# Fitting a minibinder to a DUF2218 protein

The binder covers a largely helical surface of a DUF2218 domain-containing protein from Tardiphaga sp., where histidine, tryptophan and phenylalanine rings lie among positively charged side chains. All structures and binding effects here are model predictions, and experiments might show otherwise.

Target sequence, possibly one domain of the protein: METPQAHTTRAVIKTAHGSRYLQQLCKHWSHKFETTFDLYEGRVILTIGDVNLSARPDHLVVQLNARTAQDLQTLREVLISHVDRFAFRETLLYDWDL

Starting design, an 87-residue minibinder: MDPLEEEIESIREEDLSPERIRRLIRKLKRRYGREAAPPLNRLERDFERALRSGVDPEEALSFYHETVKNFAEYFREREEEARRRRQ

Predicted complex (target, then binder):
């Protein structure tokens, strides 16, 4: 039996708009998924894993947790596509630790 | 309000489908022309990738419906700004 949330990764995204993206993303997902957030922190429980966000004036930190490596890869792709669509006026570089 | 934006806003979440999203993207390309095509082509590719992943198609439909709305507002604002500069 796999341990819950055994696969993790973290990215730092340099942007002046991290809180805006955090709030847009959390507000969007709050319609369907368990979500808590404020201007600086956010957590969303998706079907395939968890997303945790921390926003600072000059960057956004994203941590992803999933039960399998495949779900983690899928969650990463979902996260990137969503944030990129809110951030369509700039190009974001996701500095993943793995 | 712009008729295309009214159409986008009027679609209820339960009535979303991949074909409706594809149609909205095509309408935006026709409405806003050559300048809008590159970002809209990228949006379309991202949408199709999200559907192929199969993770949560209803969430993808909801998210890309919202995204299409944001693009429509953005392109309308750009068109209005350009018109004011020509006056």
């Amino acid at each position: 039996m796999e341990t819950p949330q055994a696969h993790t990764t973290r990215a730092v995204i340099k942007t002046a708009h991290g809180s805006r993206y955090l709030q847009q993303l959390c507000k969007h997902w709050s319609h369907k998924f368990e979500t808590t957030f404020d201007l600086y922190e956010g957590r969303v429980i998706l079907t395939i894993g968890d997303v945790n966000l921390s926003a600072r004036p000059d960057h956004l930190v994203v941590q992803l947790n999933a039960r399998t490596a495949q779900d983690l890869q899928t969650l990463r792709e979902v996260l990137i596509s969503h944030v990129d669509r809110f951030a369509f006026r700039e190009t974001l570089l996701y500095d993943w630790d793995l | 309000m712009d008729p295309l934006e009214e159409e986008i806003e009027s679609i209820r979440e339960e009535d979303l489908s991949p074909e409706r999203i594809r149609r909205l993207i095509r309408k935006l390309k026709r409405r806003y022309g050559r300048e809008a095509a590159p970002p809209l082509n990228r949006l379309e590719r991202d949408f199709e990738r999200a559907l192929r992943s199969g993770v949560d198609p209803e969430e993808a439909l909801s998210f890309y419906h919202e995204t299409v709305k944001n693009f429509a507002e953005y392109f309308r604002e750009r068109e209005e700004e350009a018109r004011r500069r020509r006056q």

The binder's fourth helix runs from the target's His28, Trp29 and His82, past Arg85 and Phe86, to a loop bearing Phe88 and Arg89. Every substitution is made in the binder, and each variant is compared with the baseline, the best design so far.

## Variant 1

Q: The binder's Phe71, in helix 4, rests against the target's Phe88. What does p.Phe71Met do?

A: It is expected to give a weaker binder, with no reliable binding geometry. Here, a flexible thioether may not make up for the lost ring contact.

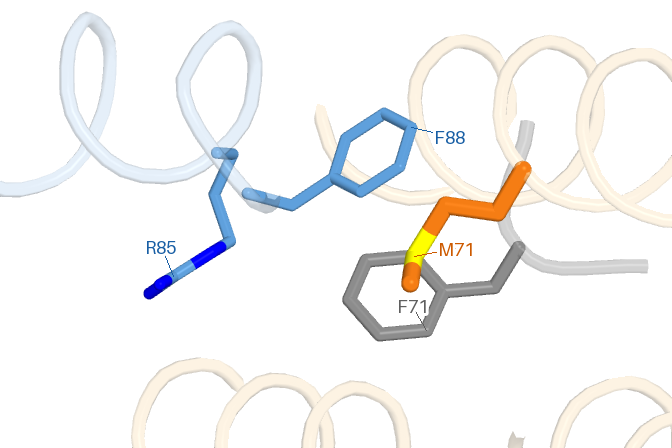
The p.Phe71Met site near target Arg85 and Phe88, with the old side chain gray, the new one orange and target residues blue. Dashes in these pictures mark polar contacts in a single prediction; some don't hold up in repeat predictions, and the text doesn't count them.

## Variant 2

Q: Binder Asp46, in helix 3, forms a salt bridge with target Arg85. On helix 4, Phe63 nestles among target His28, His82, Arg85 and Phe86, while Tyr74 meets target Phe88 and Arg89. How do p.Asp46Arg, p.Phe63Gln and p.Tyr74Phe fare together?

A: The combination is computed to be unfavorable, and its placement is uncertain. Charge reversal beside Arg85 and a polar amide among rings are both plausible causes.

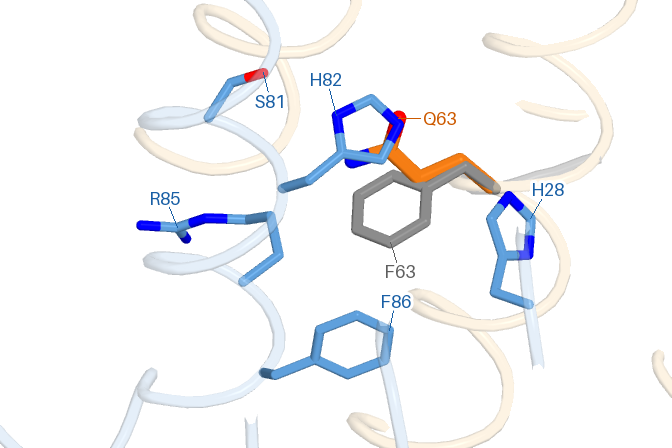
The p.Phe63Gln site, overlaid on the baseline pose, with target His28, His82, Arg85 and Phe86.

## Variant 3

Q: The binder's loop residue Val55 grazes target Thr74; on helix 4, Glu66 hydrogen-bonds to target His28 and Thr67 touches target Arg85. What follows from p.Val55Ala, p.Glu66Ala and p.Thr67Val?

A: A predicted loss, without a dependable pose. Alanine cannot keep the His28 hydrogen bond, but no single substitution can be blamed.

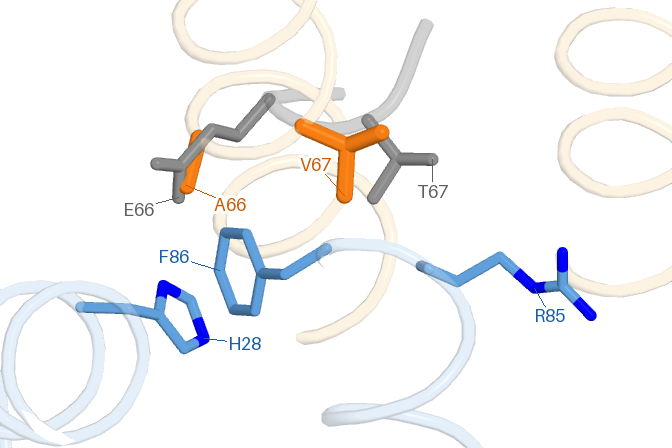
Substitutions p.Glu66Ala and p.Thr67Val beside target His28, Arg85 and Phe86.

## Variant 4

Q: Binder Glu66 reaches target His28 with its carboxylate. What is the effect of shortening it through p.Glu66Asp?

A: This variant is expected to be a weaker binder and is not placed reliably. The charge survives, so the shorter reach or aspartate's poorer helix propensity may be responsible.

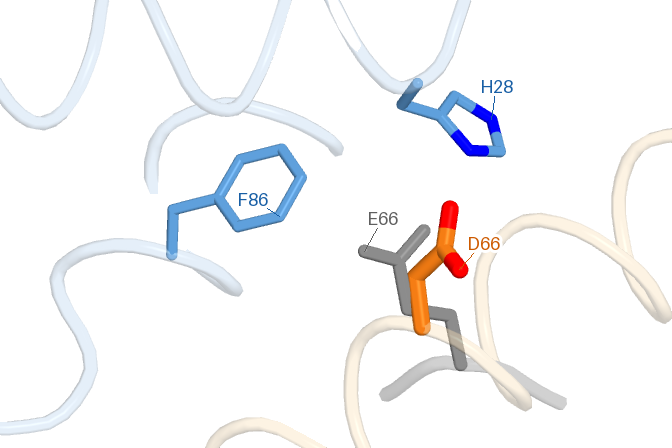
The p.Glu66Asp site with target His28 and Phe86.

## Variant 5

Q: Binder Tyr64, in helix 4, lies against target Arg85. How does p.Tyr64Met compare?

A: Methionine is computed to be unfavorable, leaving the docking unresolved. An aromatic ring probably supports arginine's flat, charged end better than a flexible chain does.

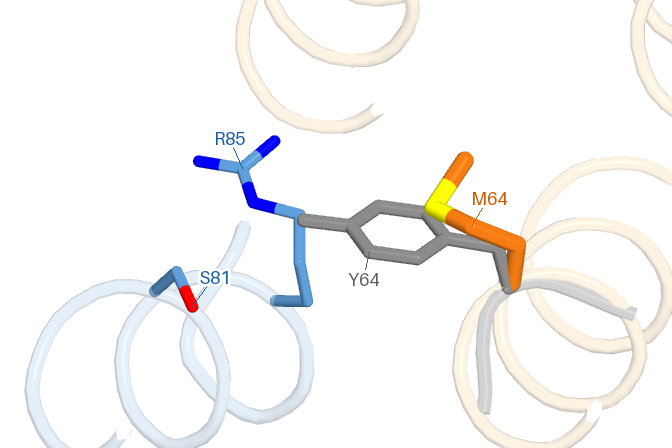
The p.Tyr64Met site, overlaid on the baseline pose, with target Ser81 and Arg85.

## Variant 6

Q: Binder Arg42, in helix 3, sits near the similarly charged target Arg85. Binder Phe63 contacts the target's His28, His82, Arg85 and Phe86, and Phe71 its Phe88. What comes of p.Arg42Lys, p.Phe63Met and p.Phe71His?

A: Together they bring a predicted loss and no trustworthy complex. Altering both phenylalanines may disrupt packing, though the effects cannot be separated.

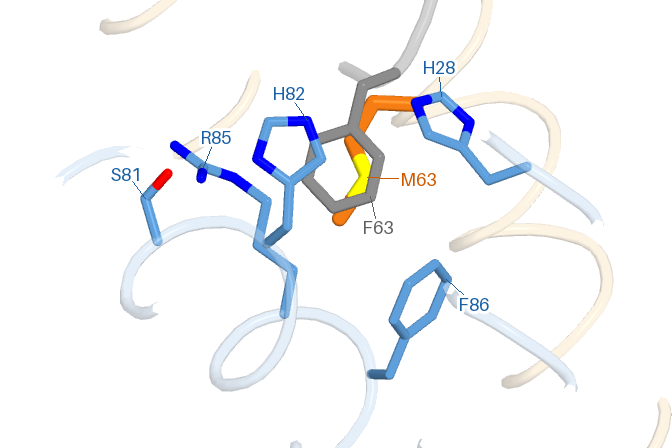
The p.Phe63Met site among target His28, His82, Arg85 and Phe86.

## Variant 7

Q: What happens when p.Arg42Met removes the binder's positive charge near target Arg85?

A: A weaker binder is expected, with an uncertain pose. Relieving repulsion would ordinarily help, so the contacts do not explain this result.

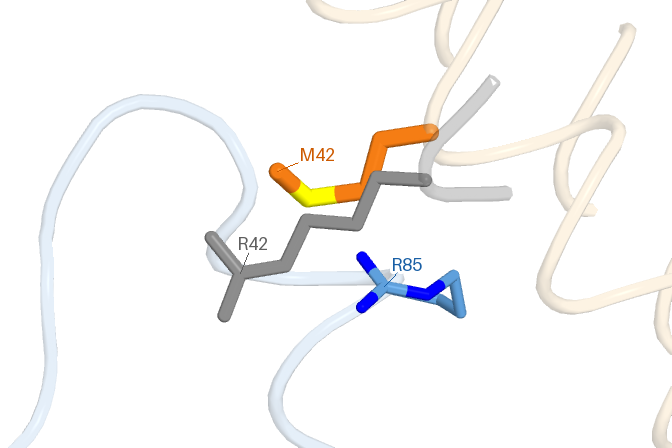
The p.Arg42Met site near target Arg85.

## Variant 8

Q: On binder helix 4, Glu59 hydrogen-bonds to target His28, Trp29 and His82 and leans on Trp29. Binder Ser62 brushes target His28, and Phe71 meets target Phe88. How do p.Glu59Gln, p.Ser62His and p.Phe71Met perform?

A: The set is computed to be unfavorable and has no settled placement. A neutral amide may suit the histidines less well than a carboxylate, but p.Phe71Met is already a predicted loss alone.

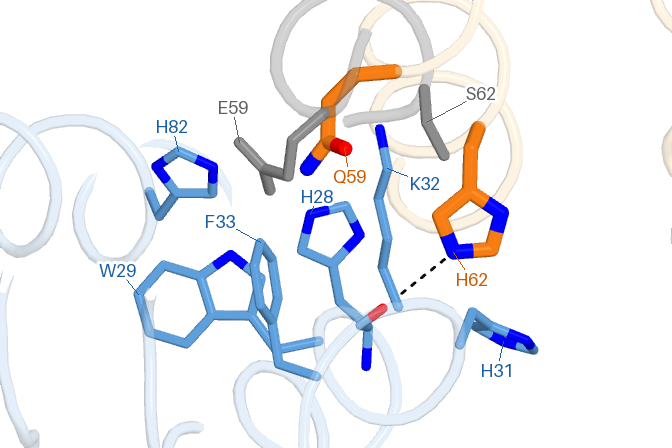
Substitutions p.Glu59Gln and p.Ser62His near target His28, Trp29 and His82.

## Variant 9

Q: Binder Phe63 sits among target His28, His82, Arg85 and Phe86; binder Thr67 touches target Arg85, and Phe71 touches target Phe88. What results from p.Phe63Leu, p.Thr67Val and p.Phe71Met?

A: A large predicted gain, and all three carry forward into the new baseline. Leu63 keeps the same partners, Val67 adds Phe86 to its Arg85 contact, and Met71 lies against Phe88. Binder Glu66 trades its His28 hydrogen bond for contact with Phe86, Glu59 no longer leans on Trp29, and Arg42 is no longer close to Arg85.

A smaller residue at 63 and a nonpolar one at 67 may let the helix settle better around Phe86. No substitution earns individual credit: Met71 alone is computed to be unfavorable in the starting design, so its surroundings appear to matter.

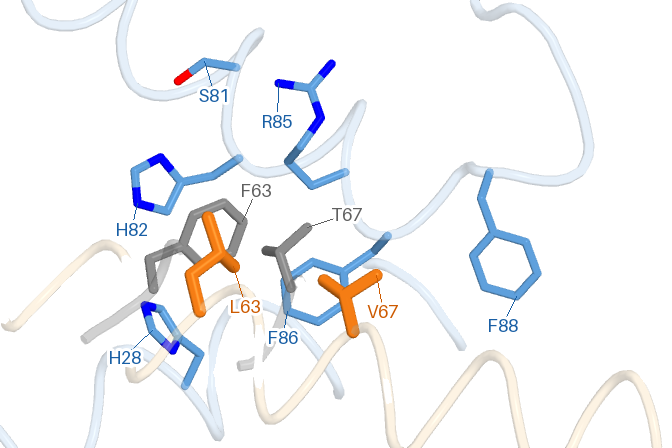
Substitutions p.Phe63Leu and p.Thr67Val with target His28, His82, Arg85, Phe86 and Phe88.

## Variant 10

Q: Binder Glu13 lies in a loop and makes no lasting contact with the target. What does p.Glu13Gln change?

A: The result is expected to be a much weaker binder. Gln13 also makes no lasting contact, while binder Glu59 stops resting against target His28. These contacts hardly explain so large an effect; an indirect role for the charge is possible.

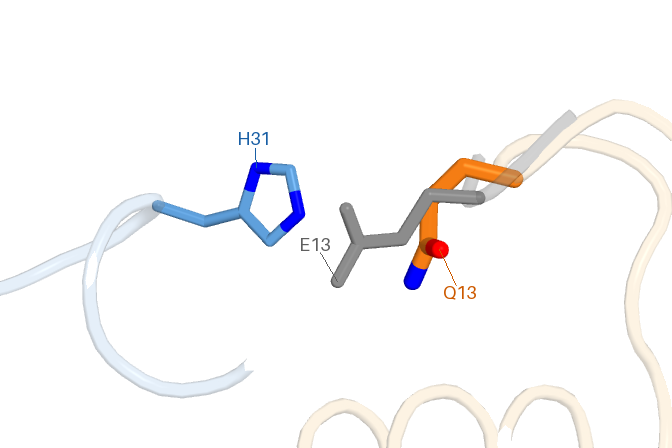
The p.Glu13Gln site with target His31.

## Variant 11

Q: Binder Met71 lies against target Phe88. How does p.Met71Leu fare?

A: Leucine is computed to be strongly unfavorable, with no credible pose. Its shorter, branched side chain may fit poorly against the ring.

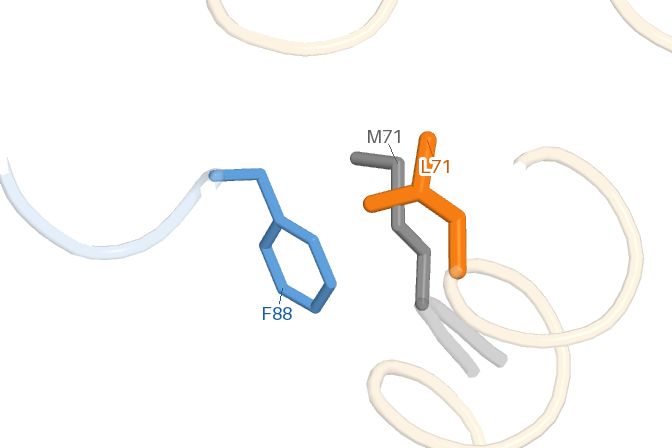
The p.Met71Leu site beside target Phe88.

## Variant 12

Q: Binder Leu63 touches target His28, His82, Arg85 and Phe86. What does the isomeric substitution p.Leu63Ile do?

A: It causes a large predicted loss, and the docking becomes uncertain. Size and hydrophobicity barely change, suggesting that branching next to the backbone suits this spot or the helix poorly.

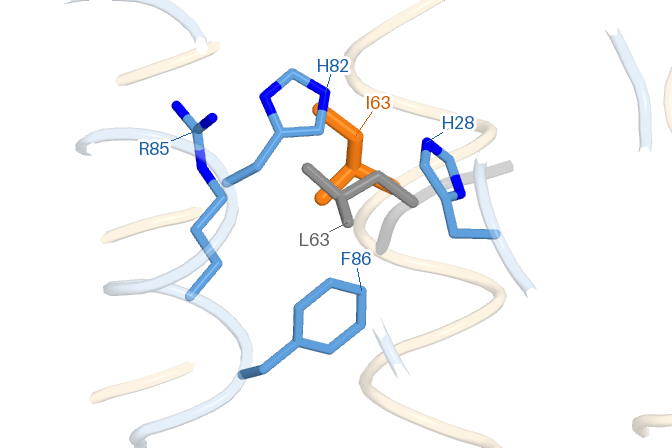
The p.Leu63Ile site among target His28, His82, Arg85 and Phe86.

## Variant 13

Q: Binder Glu13 and Pro39, the latter in helix 3, have no consistent target partners, while Val67 meets target Arg85 and Phe86. What follows from p.Glu13Val, p.Pro39His and p.Val67Ala?

A: A much weaker binder is expected. Val13 has no steady partner, His39 reaches target Phe88, and Ala67 only skims Arg85 and Phe86. Binder Glu66 now touches target His28, and binder Asn70 hydrogen-bonds to target Gln24 and the Phe86 backbone. However, binder Asp56 loses its salt bridge to target Lys32, and Glu59 stops resting against His28. The new contacts apparently cannot offset these losses, though removing Glu13 could also account for the result.

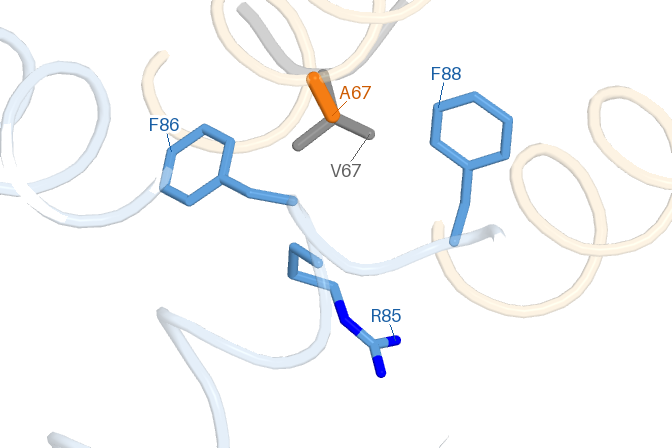
The p.Val67Ala site with target Arg85, Phe86 and Phe88.

## Variant 14

Q: Binder Asp46 lies against target Arg85 in a salt bridge. Binder Glu59 hydrogen-bonds to target His28 and His82 and rests on His28, which Ser62 grazes. How do p.Asp46Ser, p.Glu59Arg and p.Ser62Glu compare?

A: They are computed to be highly unfavorable, yielding no dependable complex. Losing both carboxylates probably matters, and the added glutamate does not rescue the combination.

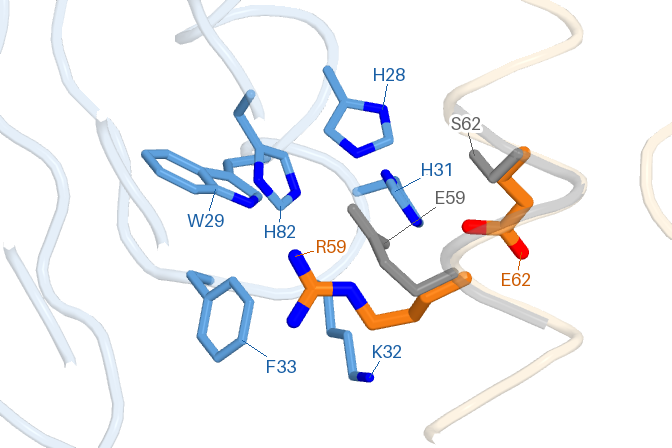
Substitutions p.Glu59Arg and p.Ser62Glu, overlaid on the baseline pose, near target His28, Trp29, Lys32 and His82.

## Variant 15

Q: Binder Glu59 hydrogen-bonds to target His28 and His82 while resting on His28. What is the effect of p.Glu59Asp?

A: This variant is expected to be a much stronger binder and becomes the baseline. Asp59 keeps both hydrogen bonds without lying against His28. The shorter side chain may position its carboxylate with less strain or less loss of flexibility.

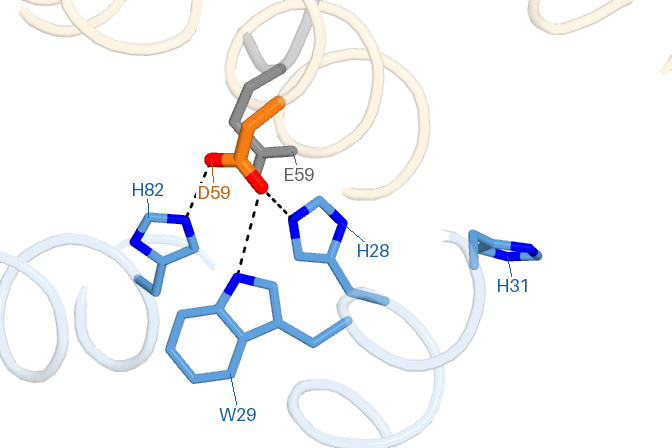
The p.Glu59Asp site with target His28, Trp29 and His82.

## Variant 16

Q: In the baseline, binder Arg42 has no persistent target contact. What does p.Arg42Lys do?

A: Predicted binding is essentially unchanged, so the baseline keeps arginine. Lys42 comes near the positive target Arg85, but a flexible side chain at the interface edge may accommodate that cheaply.

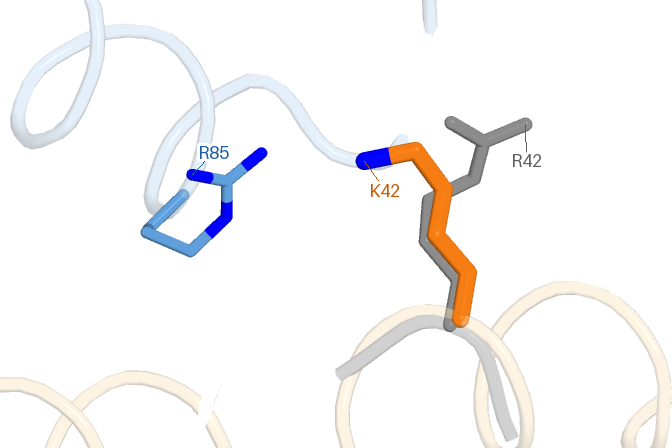
The p.Arg42Lys site near target Arg85.

## Variant 17

Q: Binder Glu13 has no steady target partner, Asp46 pairs with target Arg85, and Met71 touches target Phe88. What comes of p.Glu13Pro, p.Asp46Asn and p.Met71Leu?

A: The predicted loss is large, and no reliable pose emerges. Asparagine cannot form the salt bridge, but replacing Glu13 or Met71 singly is also costly in variants 10 and 11, so its share is unknown.

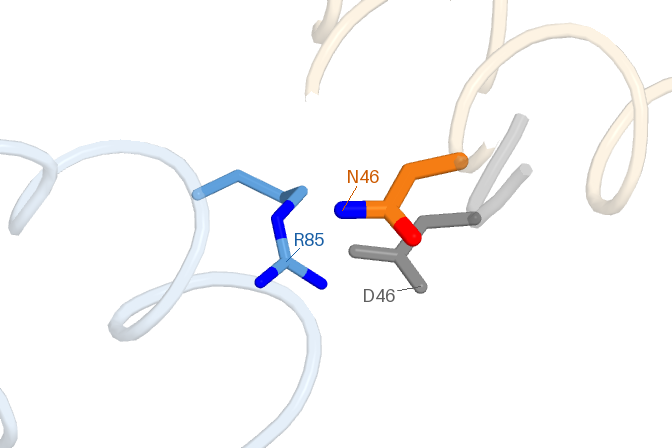
The p.Asp46Asn site beside target Arg85.

## The final design

Variant 15 is the best overall, carrying p.Glu59Asp, p.Phe63Leu, p.Thr67Val and p.Phe71Met. It has a confidently modelled interface and is expected to be a much stronger binder than the starting design.

Final sequence: MDPLEEEIESIREEDLSPERIRRLIRKLKRRYGREAAPPLNRLERDFERALRSGVDPEDALSLYHEVVKNMAEYFREREEEARRRRQ

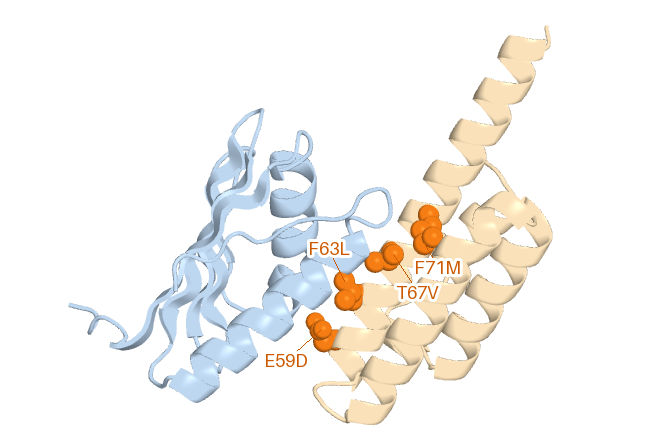
The final complex, with the target pale blue, the binder pale orange and side chains that differ from the start as orange spheres.

## What this target wants

The predictions favor a nonpolar stripe along binder helix 4: Leu63 among target His28, His82, Arg85 and Phe86, Val67 against Arg85 and Phe86, and Met71 against Phe88. These are supported as a set. Binder Tyr64 supplies a ring beside target Arg85, Glu66 touches target Phe86, and Tyr74 covers target Phe88 and Arg89.

Around that stripe, they favor carboxylates: a short Asp59 for target His28 and His82, Asp46 for Arg85, and Asp56 for Lys32. The evidence is clearest at 59, since Asp46 changes only in combinations and Asp56 is never substituted. Binder position 42 tolerates arginine or lysine.

The predictions argue against Ile63, Leu71 and Gln13 in the improved interface, and against Met42, Met64 and Asp66 in the starting one. Combinations that remove the charge at 46 or 59, or shrink Val67, also fare poorly. On this surface, the favored side chains seem to depend on exact length and branching as well as chemical class.